# Nanobody mutations against cyclic pyranopterin monophosphate synthase

The target is bacterial cyclic pyranopterin monophosphate synthase.

Target sequence: MKKLTHIDARGAARMVDVSSKPVQHREAVARGEIRLQKATLALVRSQKVAKGNVLATARLAGILAAKKTGDLIPLCHPLPLTHCQVDFDFPRTRDRIVVTATARTAAQTGVEMEALTAVSVAALTIYDMCKAVDKKMVISAIKLVSKTKQ

Starting nanobody, numbered sequentially: QVQLQESGGGLVQPGGSLRLSCAASGFTLSKYRMSWVRQAPGEGREWVSDISRSFNWPFYADSVKGRFTIARDNVKNTLYLLMDSLKSDDTAVYYCARSERGWPEDDDDYDHWGQGTQVTVSS

Structure prediction before any mutation:
């Protein structure tokens, strides 16, 4: 299908009707990055940022945002998540935090927006908590990695 | 009885390719962050690449990015390093290393090392 599905024949925005689709087990994984100075990374890893535990806070913020995706992205169907996980990696390049989110549901439509929203809000939370000590942070490379249904 | 055994090293001409293997026993590779680290004659150890636990995110040192590929086979419990476009600067002993920490900062953060395999790039 090569046409826009969120636009009706009159050019107005719409939610796609999924009422005839089967309920399936669905998973999506998304990834993003936040570039940080080496000194900022050291503070995050050692939990010495003044606003508190950066990774614990960002994990929770991402999970909460995933649950609220239908409220944030106007044409997304609200979905009951059965699982949401946010993970962090510190590569030995010492220049970034990699954020990975996994979202799962049993539903008639997929959870790719929930995974992407989780990554995005987790990264924004890292940004907010570190901005007093790092003025050059960049959030980048937010992308869907996989989606599956059964 | 954690064991890491590297193989696949050897002599190769510049521009050539090699595939290193690291067979793991006594643990499940996918539960740990696995890295390749190399040591050239008379030099300190240099981190080359690693692969994350859950998602197999590969990371590379700038010196090898675009030429080397790290991979993991969970059925064979084996880590690989595919090395293409080899240069004389790649001559080193290559070690496979395991970290319980998902975020090793330096070589002291690895709890187990293999014995190494020699790679020599020479005309």
């Amino acid at each position: 299908m090569k046409k826009l599905t969120h636009i009706d024949a009159r050019g107005a925005a719409r939610m796609v009707d999924v009422s005839s689709k089967p309920v399936q087990h669905r998973e999506a994984v998304a990834r993003g990055e936040i570039r940080l100075q080496k000194a900022t990374l050291a503070l995050v890893r050692s939990q010495k940022v003044a606003k508190g535990n950066v990774l614990a806070t960002a994990r929770l913020a991402g999970i909460l945002a995933a649950k609220k995706t239908g409220d944030l992205i106007p044409l997304c169907h609200p979905l009951p998540l059965t699982h949401c996980q946010v993970d962090f990696d510190f590569p030995r390049t010492r220049d970034r935090i990699v954020v990975t989110a996994t979202a799962r549901t049993a539903a008639q439509t997929g959870v790719e927006m929930e995974a992407l929203t989780a990554v995005s809000v987790a990264a924004l939370t890292i940004y907010d908590m570190c901005k007093a000590v790092d003025k050059k942070m960049v959030i980048s490379a937010i992308k869907l990695v996989s989606k599956t249904k059964q | 009885q954690v064991q890491l055994q590297e193989s696949g090293g050897g002599l190769v001409q510049p521009g050539g390719s090699l595939r290193l293997s690291c067979a793991a026993s006594g643990f499940t590779l996918s539960k740990y962050r696995m890295s390749w680290v190399r040591q050239a004659p008379g030099e300190g150890r240099e981190w080359v690449s690693d692969i994350s636990r859950s998602f197999n995110w590969p990371f590379y040192a700038d010196s090898v990015k675009g030429r080397f590929t790290i991979a993991r086979d969970n059925v064979k419990n084996t880590l690989y390093l595919l090395m293409d476009s080899l240069k004389s600067d790649d001559t080193a002993v290559y070690y496979c290393a395991r970290s319980e920490r998902g975020w090793p900062e330096d070589d002291d953060d690895y709890d187990h090392w293999g014995q190494g395999t020699q790679v020599t790039v020479s005309s």

All structures and outcomes come from comparing computational predictions, not from measurement.

## The CDR2 face and neighbouring CDR3

The first design combines S52R in CDR2 with W103F in CDR3 and greatly underperforms the starting baseline in silico. Originally, Ser52 grazes target Asp89, while Trp103 rests against target Asp89 and Phe90 and forms a backbone hydrogen bond with Arg45. The mutant cannot be placed reliably, and neither mutation can be blamed alone.

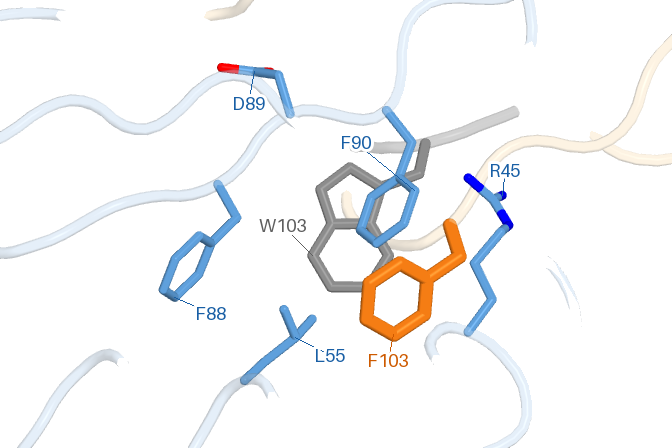
W103F overlaid on the earlier pose near target Arg45, Asp89 and Phe90, with the old side chain gray, the new one orange and target residues blue. Each close-up shows one of several predicted models, with close polar atoms joined by dashes; some don't hold up in repeat predictions, and the text doesn't count them.

F59L, in CDR2, also underperforms by a wide margin. Phe59 lies against target Pro91 and Val98, whereas the leucine design has no dependable pose. Leucine is still hydrophobic, so this patch probably needs the ring's size or flatness.

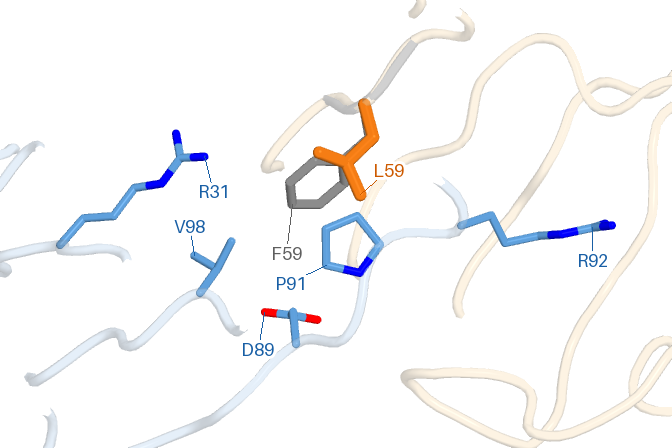
F59L overlaid on the earlier pose near target Pro91 and Val98.

With D50W in CDR2, the design falls far below the baseline. Asp50 only brushes target Arg92, yet its replacement leaves the binding mode unresolved. There may be too little room for tryptophan.

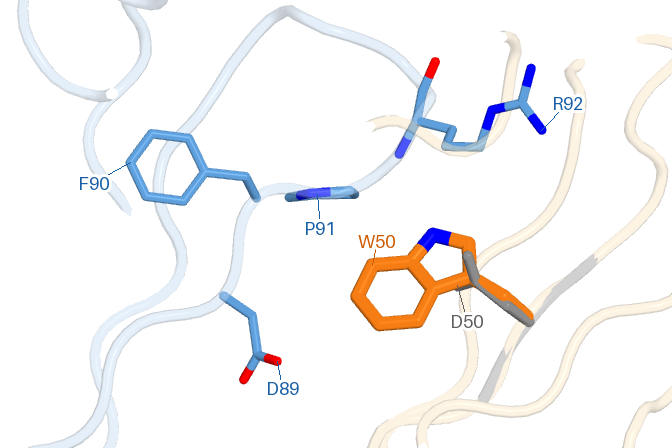
D50W overlaid on the earlier pose near target Pro91 and Arg92.

The CDR2 mutation F55Q underperforms severely in silico. Phe55 covers Val29 and Thr100 on the target's strands, and no reliable arrangement emerges with glutamine. A flexible amide is probably a poor substitute for that nonpolar cover.

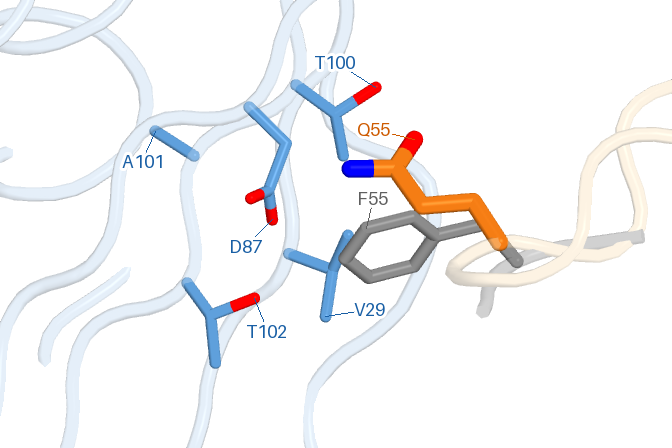
F55Q overlaid on the earlier pose near target Val29 and Thr100.

## CDR3 and the target's arginines

P104E heavily underperforms the baseline. Pro104 lightly contacts target Arg45, in a helix, and Arg92, in a loop. Although glutamate might seem to suit these positive neighbours, the mutant has no trustworthy placement, and the contacts do not explain why.

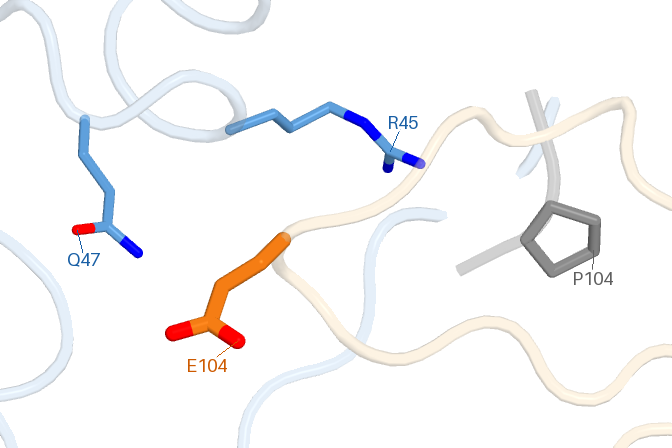
P104E overlaid on the earlier pose near target Arg45 and Gln47.

Y110F underperforms in silico, though less drastically. Tyr110 hydrogen-bonds to target Arg92, and the pose becomes uncertain with phenylalanine. Because only the hydroxyl is removed, that bond probably matters.

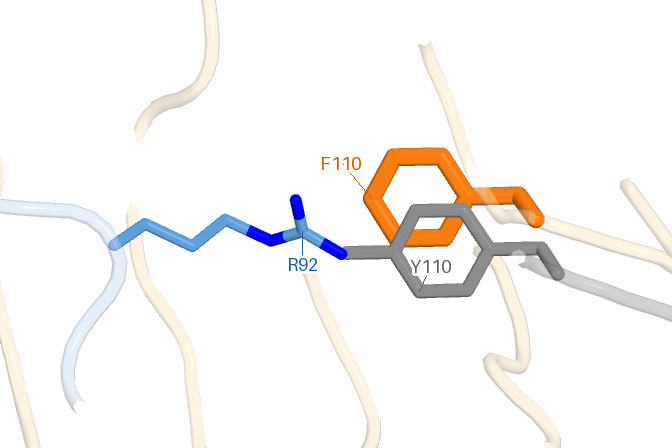
Y110F beside target Arg92.

Pairing R33K in CDR1 with D106Y in CDR3 roughly matches the baseline, and neither is kept. Arg33's salt bridge to target Asp89 gives way to a Lys33 hydrogen bond with the Phe90 backbone. Position 106 trades glancing contact with target Arg92 and Arg94 for equally light contact with Arg45.

As the nanobody shifts, its Asp50 and Tyr110 settle against target Arg92, and its Asp108 forms a salt bridge with Arg94. Meanwhile, binder Trp103 loses its bond to target Arg45 and its packing with Phe90, and binder Glu105 stops packing against Arg45. These gains and losses may cancel.

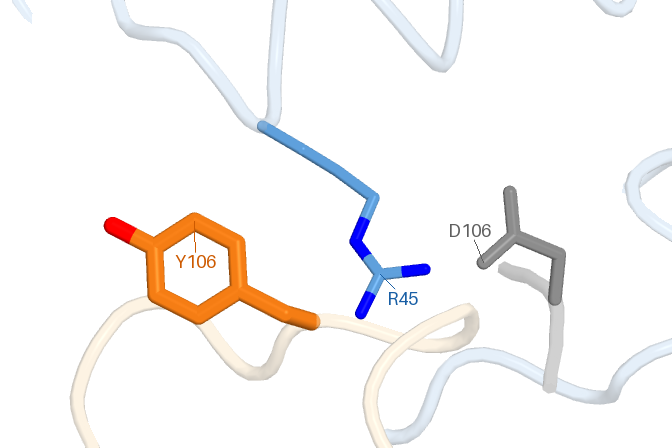
D106Y near target Arg45, with the old binder overlaid on the new pose.

D106T outperforms the starting design in silico and becomes the baseline. Like aspartate, threonine only skims target Arg92 and Arg94, so the contacts leave the gain unexplained.

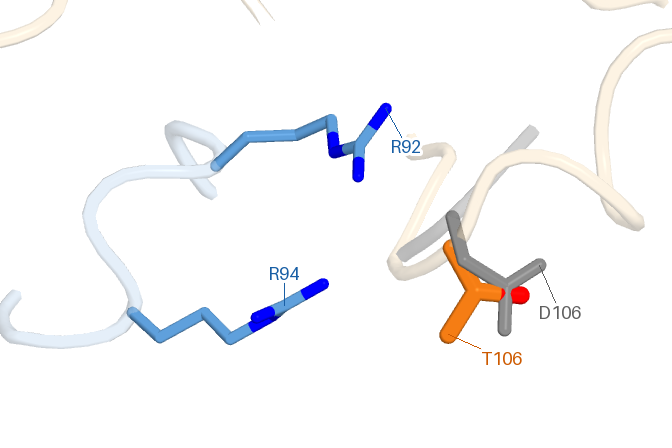
D106T beside target Arg92 and Arg94.

## The target's strands and adjoining loop

On this baseline, W57R in CDR2 underperforms sharply. Trp57 spreads across target Arg31, Thr100 and Val145 and hydrogen-bonds to Thr100. The arginine design lacks a credible pose, perhaps because it loses the broad ring and brings positive charge close to target Arg31.

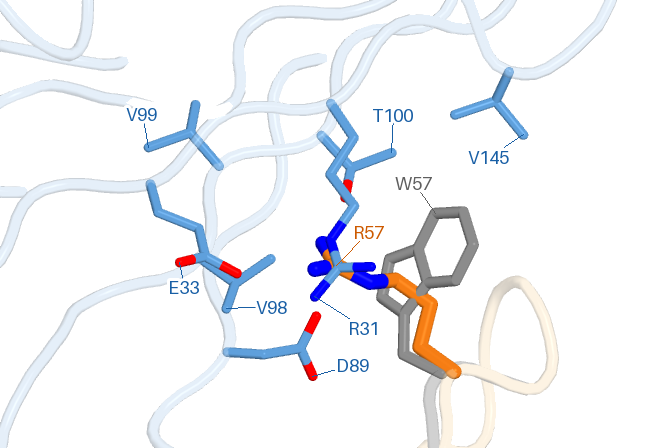
W57R overlaid on the earlier pose near target Arg31, Thr100 and Val145.

The design carrying D107Y in CDR3 falls far short of the baseline. Asp107 forms a salt bridge with target Arg92, and the mutant cannot be positioned with confidence. Lost charge pairing is a likely cause, although added bulk may contribute.

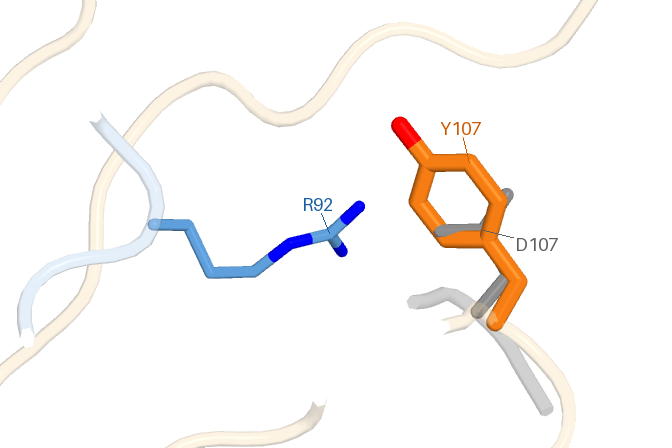
D107Y overlaid on the earlier pose near target Arg92.

Together, F55L and F59I greatly underperform in silico. In the current baseline, Phe55 contacts target Val29, Asp87 and Thr100, while Phe59 meets target Asp89, Pro91 and Val98. No dependable complex is predicted for the pair. Their effects cannot be separated, but the result agrees with the earlier single mutations in suggesting that the rings matter.

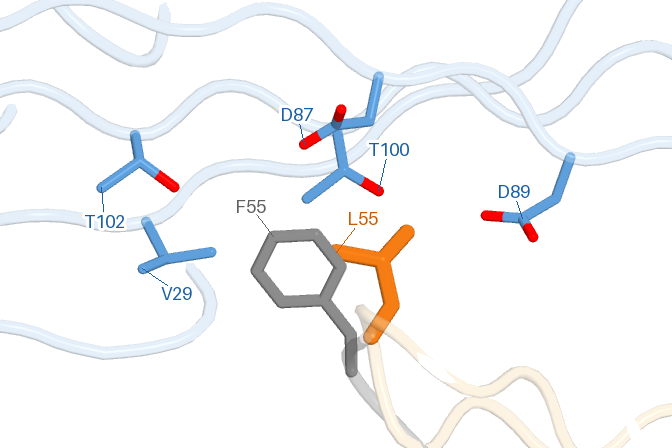
F55L overlaid on the earlier pose near target Val29, Asp87 and Thr100.

W57T likewise underperforms by a large margin. Threonine can hydrogen-bond but is too short to span target Arg31, Thr100 and Val145 as tryptophan does, and the pose is uncertain. Since charged and neutral replacements both fare badly, loss of the ring is the simplest shared explanation.

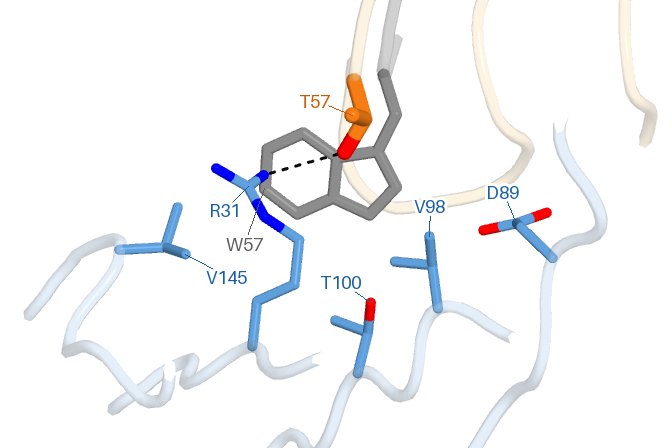
W57T beside target Arg31, Thr100 and Val145.

The CDR3 pair P104V and E105D outperforms the baseline, and both are carried forward. Val104 nestles against target Arg92, which proline only brushes. Asp105 keeps the salt bridge to target Arg45 but packs against Arg94 instead of Arg45, and glutamate's backbone hydrogen bonds to Arg92 and Arg94 are not evident in this model. Binder Trp103 now leans on target Arg45, giving up its backbone bond there and its packing with Asp89. The loop may fit more snugly, but neither mutation can take sole credit.

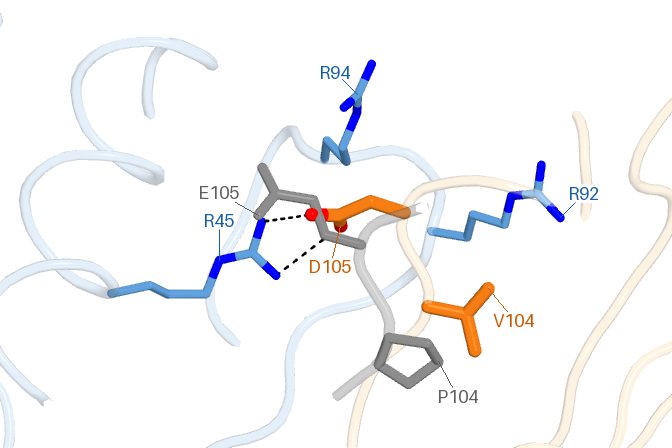
P104V and E105D among target Arg45, Arg92 and Arg94.

## Around target Asp87 and Asp89

S54K, in CDR2, outperforms in silico and joins the baseline. Ser54 has no consistent partner, whereas lysine forms a salt bridge with target Asp87. Its length and positive charge probably extend the interface to an acid that serine cannot reach.

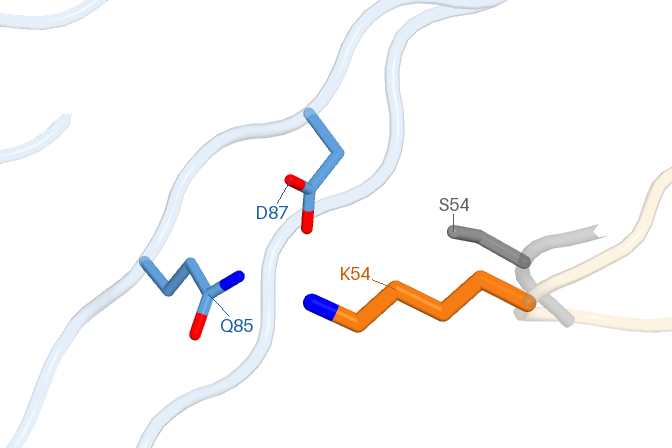
S54K beside target Gln85 and Asp87.

With R33L in CDR1, the design outperforms the baseline and replaces it. Arg33's salt bridge to target Asp89 disappears and leucine makes no lasting target contact, but binder Asp50 gains a hydrogen bond to the target's Arg92 backbone. The benefit may therefore be indirect. As the earlier design containing R33K also suggests, this salt bridge appears dispensable.

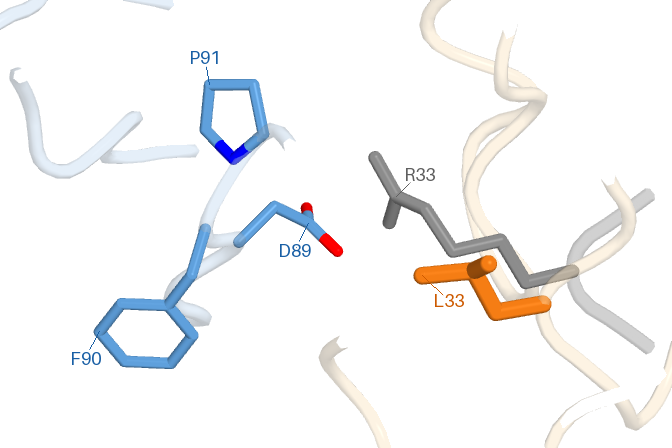
R33L near target Asp89, Phe90 and Pro91.

S52N, in CDR2, strongly underperforms in silico and is not retained. Asparagine hydrogen-bonds to target Asp89, which serine only grazes, but binder Asp50 loses its bond to the Arg92 backbone. Binder Lys65 approaches the similarly charged target Arg96, and binder Asp105 exchanges packing for a backbone hydrogen bond at target Arg94. These rearrangements plausibly cost more than the new bonds provide.

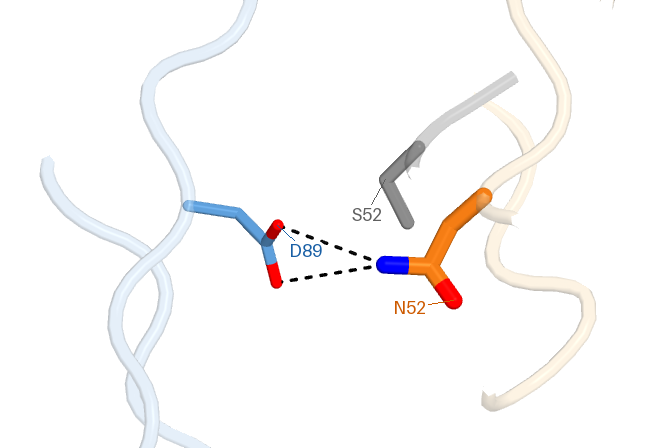
S52N beside target Asp89.

## The whole interface

The best design carries R33L, S54K, P104V, E105D and D106T. It far outperforms the starting nanobody in silico, and its interface is predicted with confidence.

Final sequence: QVQLQESGGGLVQPGGSLRLSCAASGFTLSKYLMSWVRQAPGEGREWVSDISRKFNWPFYADSVKGRFTIARDNVKNTLYLLMDSLKSDDTAVYYCARSERGWVDTDDDYDHWGQGTQVTVSS

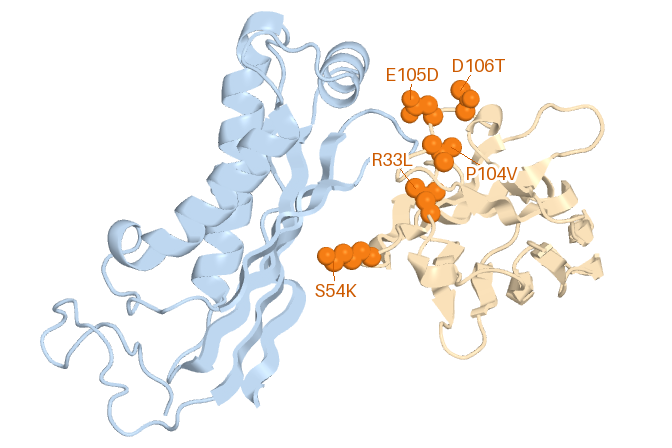
The final complex, with the target pale blue, the binder pale orange and side chains that differ from the start shown as orange spheres.

The predictions favor aromatic CDR2 side chains over the target's strands: binder Phe55 on Val29, Asp87 and Thr100, binder Trp57 on Arg31, Thr100 and Val145, and binder Phe59 on Val98 and nearby Pro91. Lysine at binder position 54 adds a charge partner for target Asp87.

Around target Arg92, the favored binder offers packing from framework Trp47 and from Val104, a negative charge at 107, the Tyr110 hydroxyl, and Asp50 for a hydrogen bond to the backbone. Binder Trp103 and Asp105 engage target Arg45, with Val104 and Asp105 supported only as a pair. Leu33 and Thr106 are preferred in the binder despite little direct contact.

The predictions disfavor replacing the binder's CDR2 rings, removing the Asp107 charge or the Tyr110 hydroxyl, placing glutamate at 104, and adding bulk at 50 or 52. Near target Asp89, they favor overall fit over any single polar bond.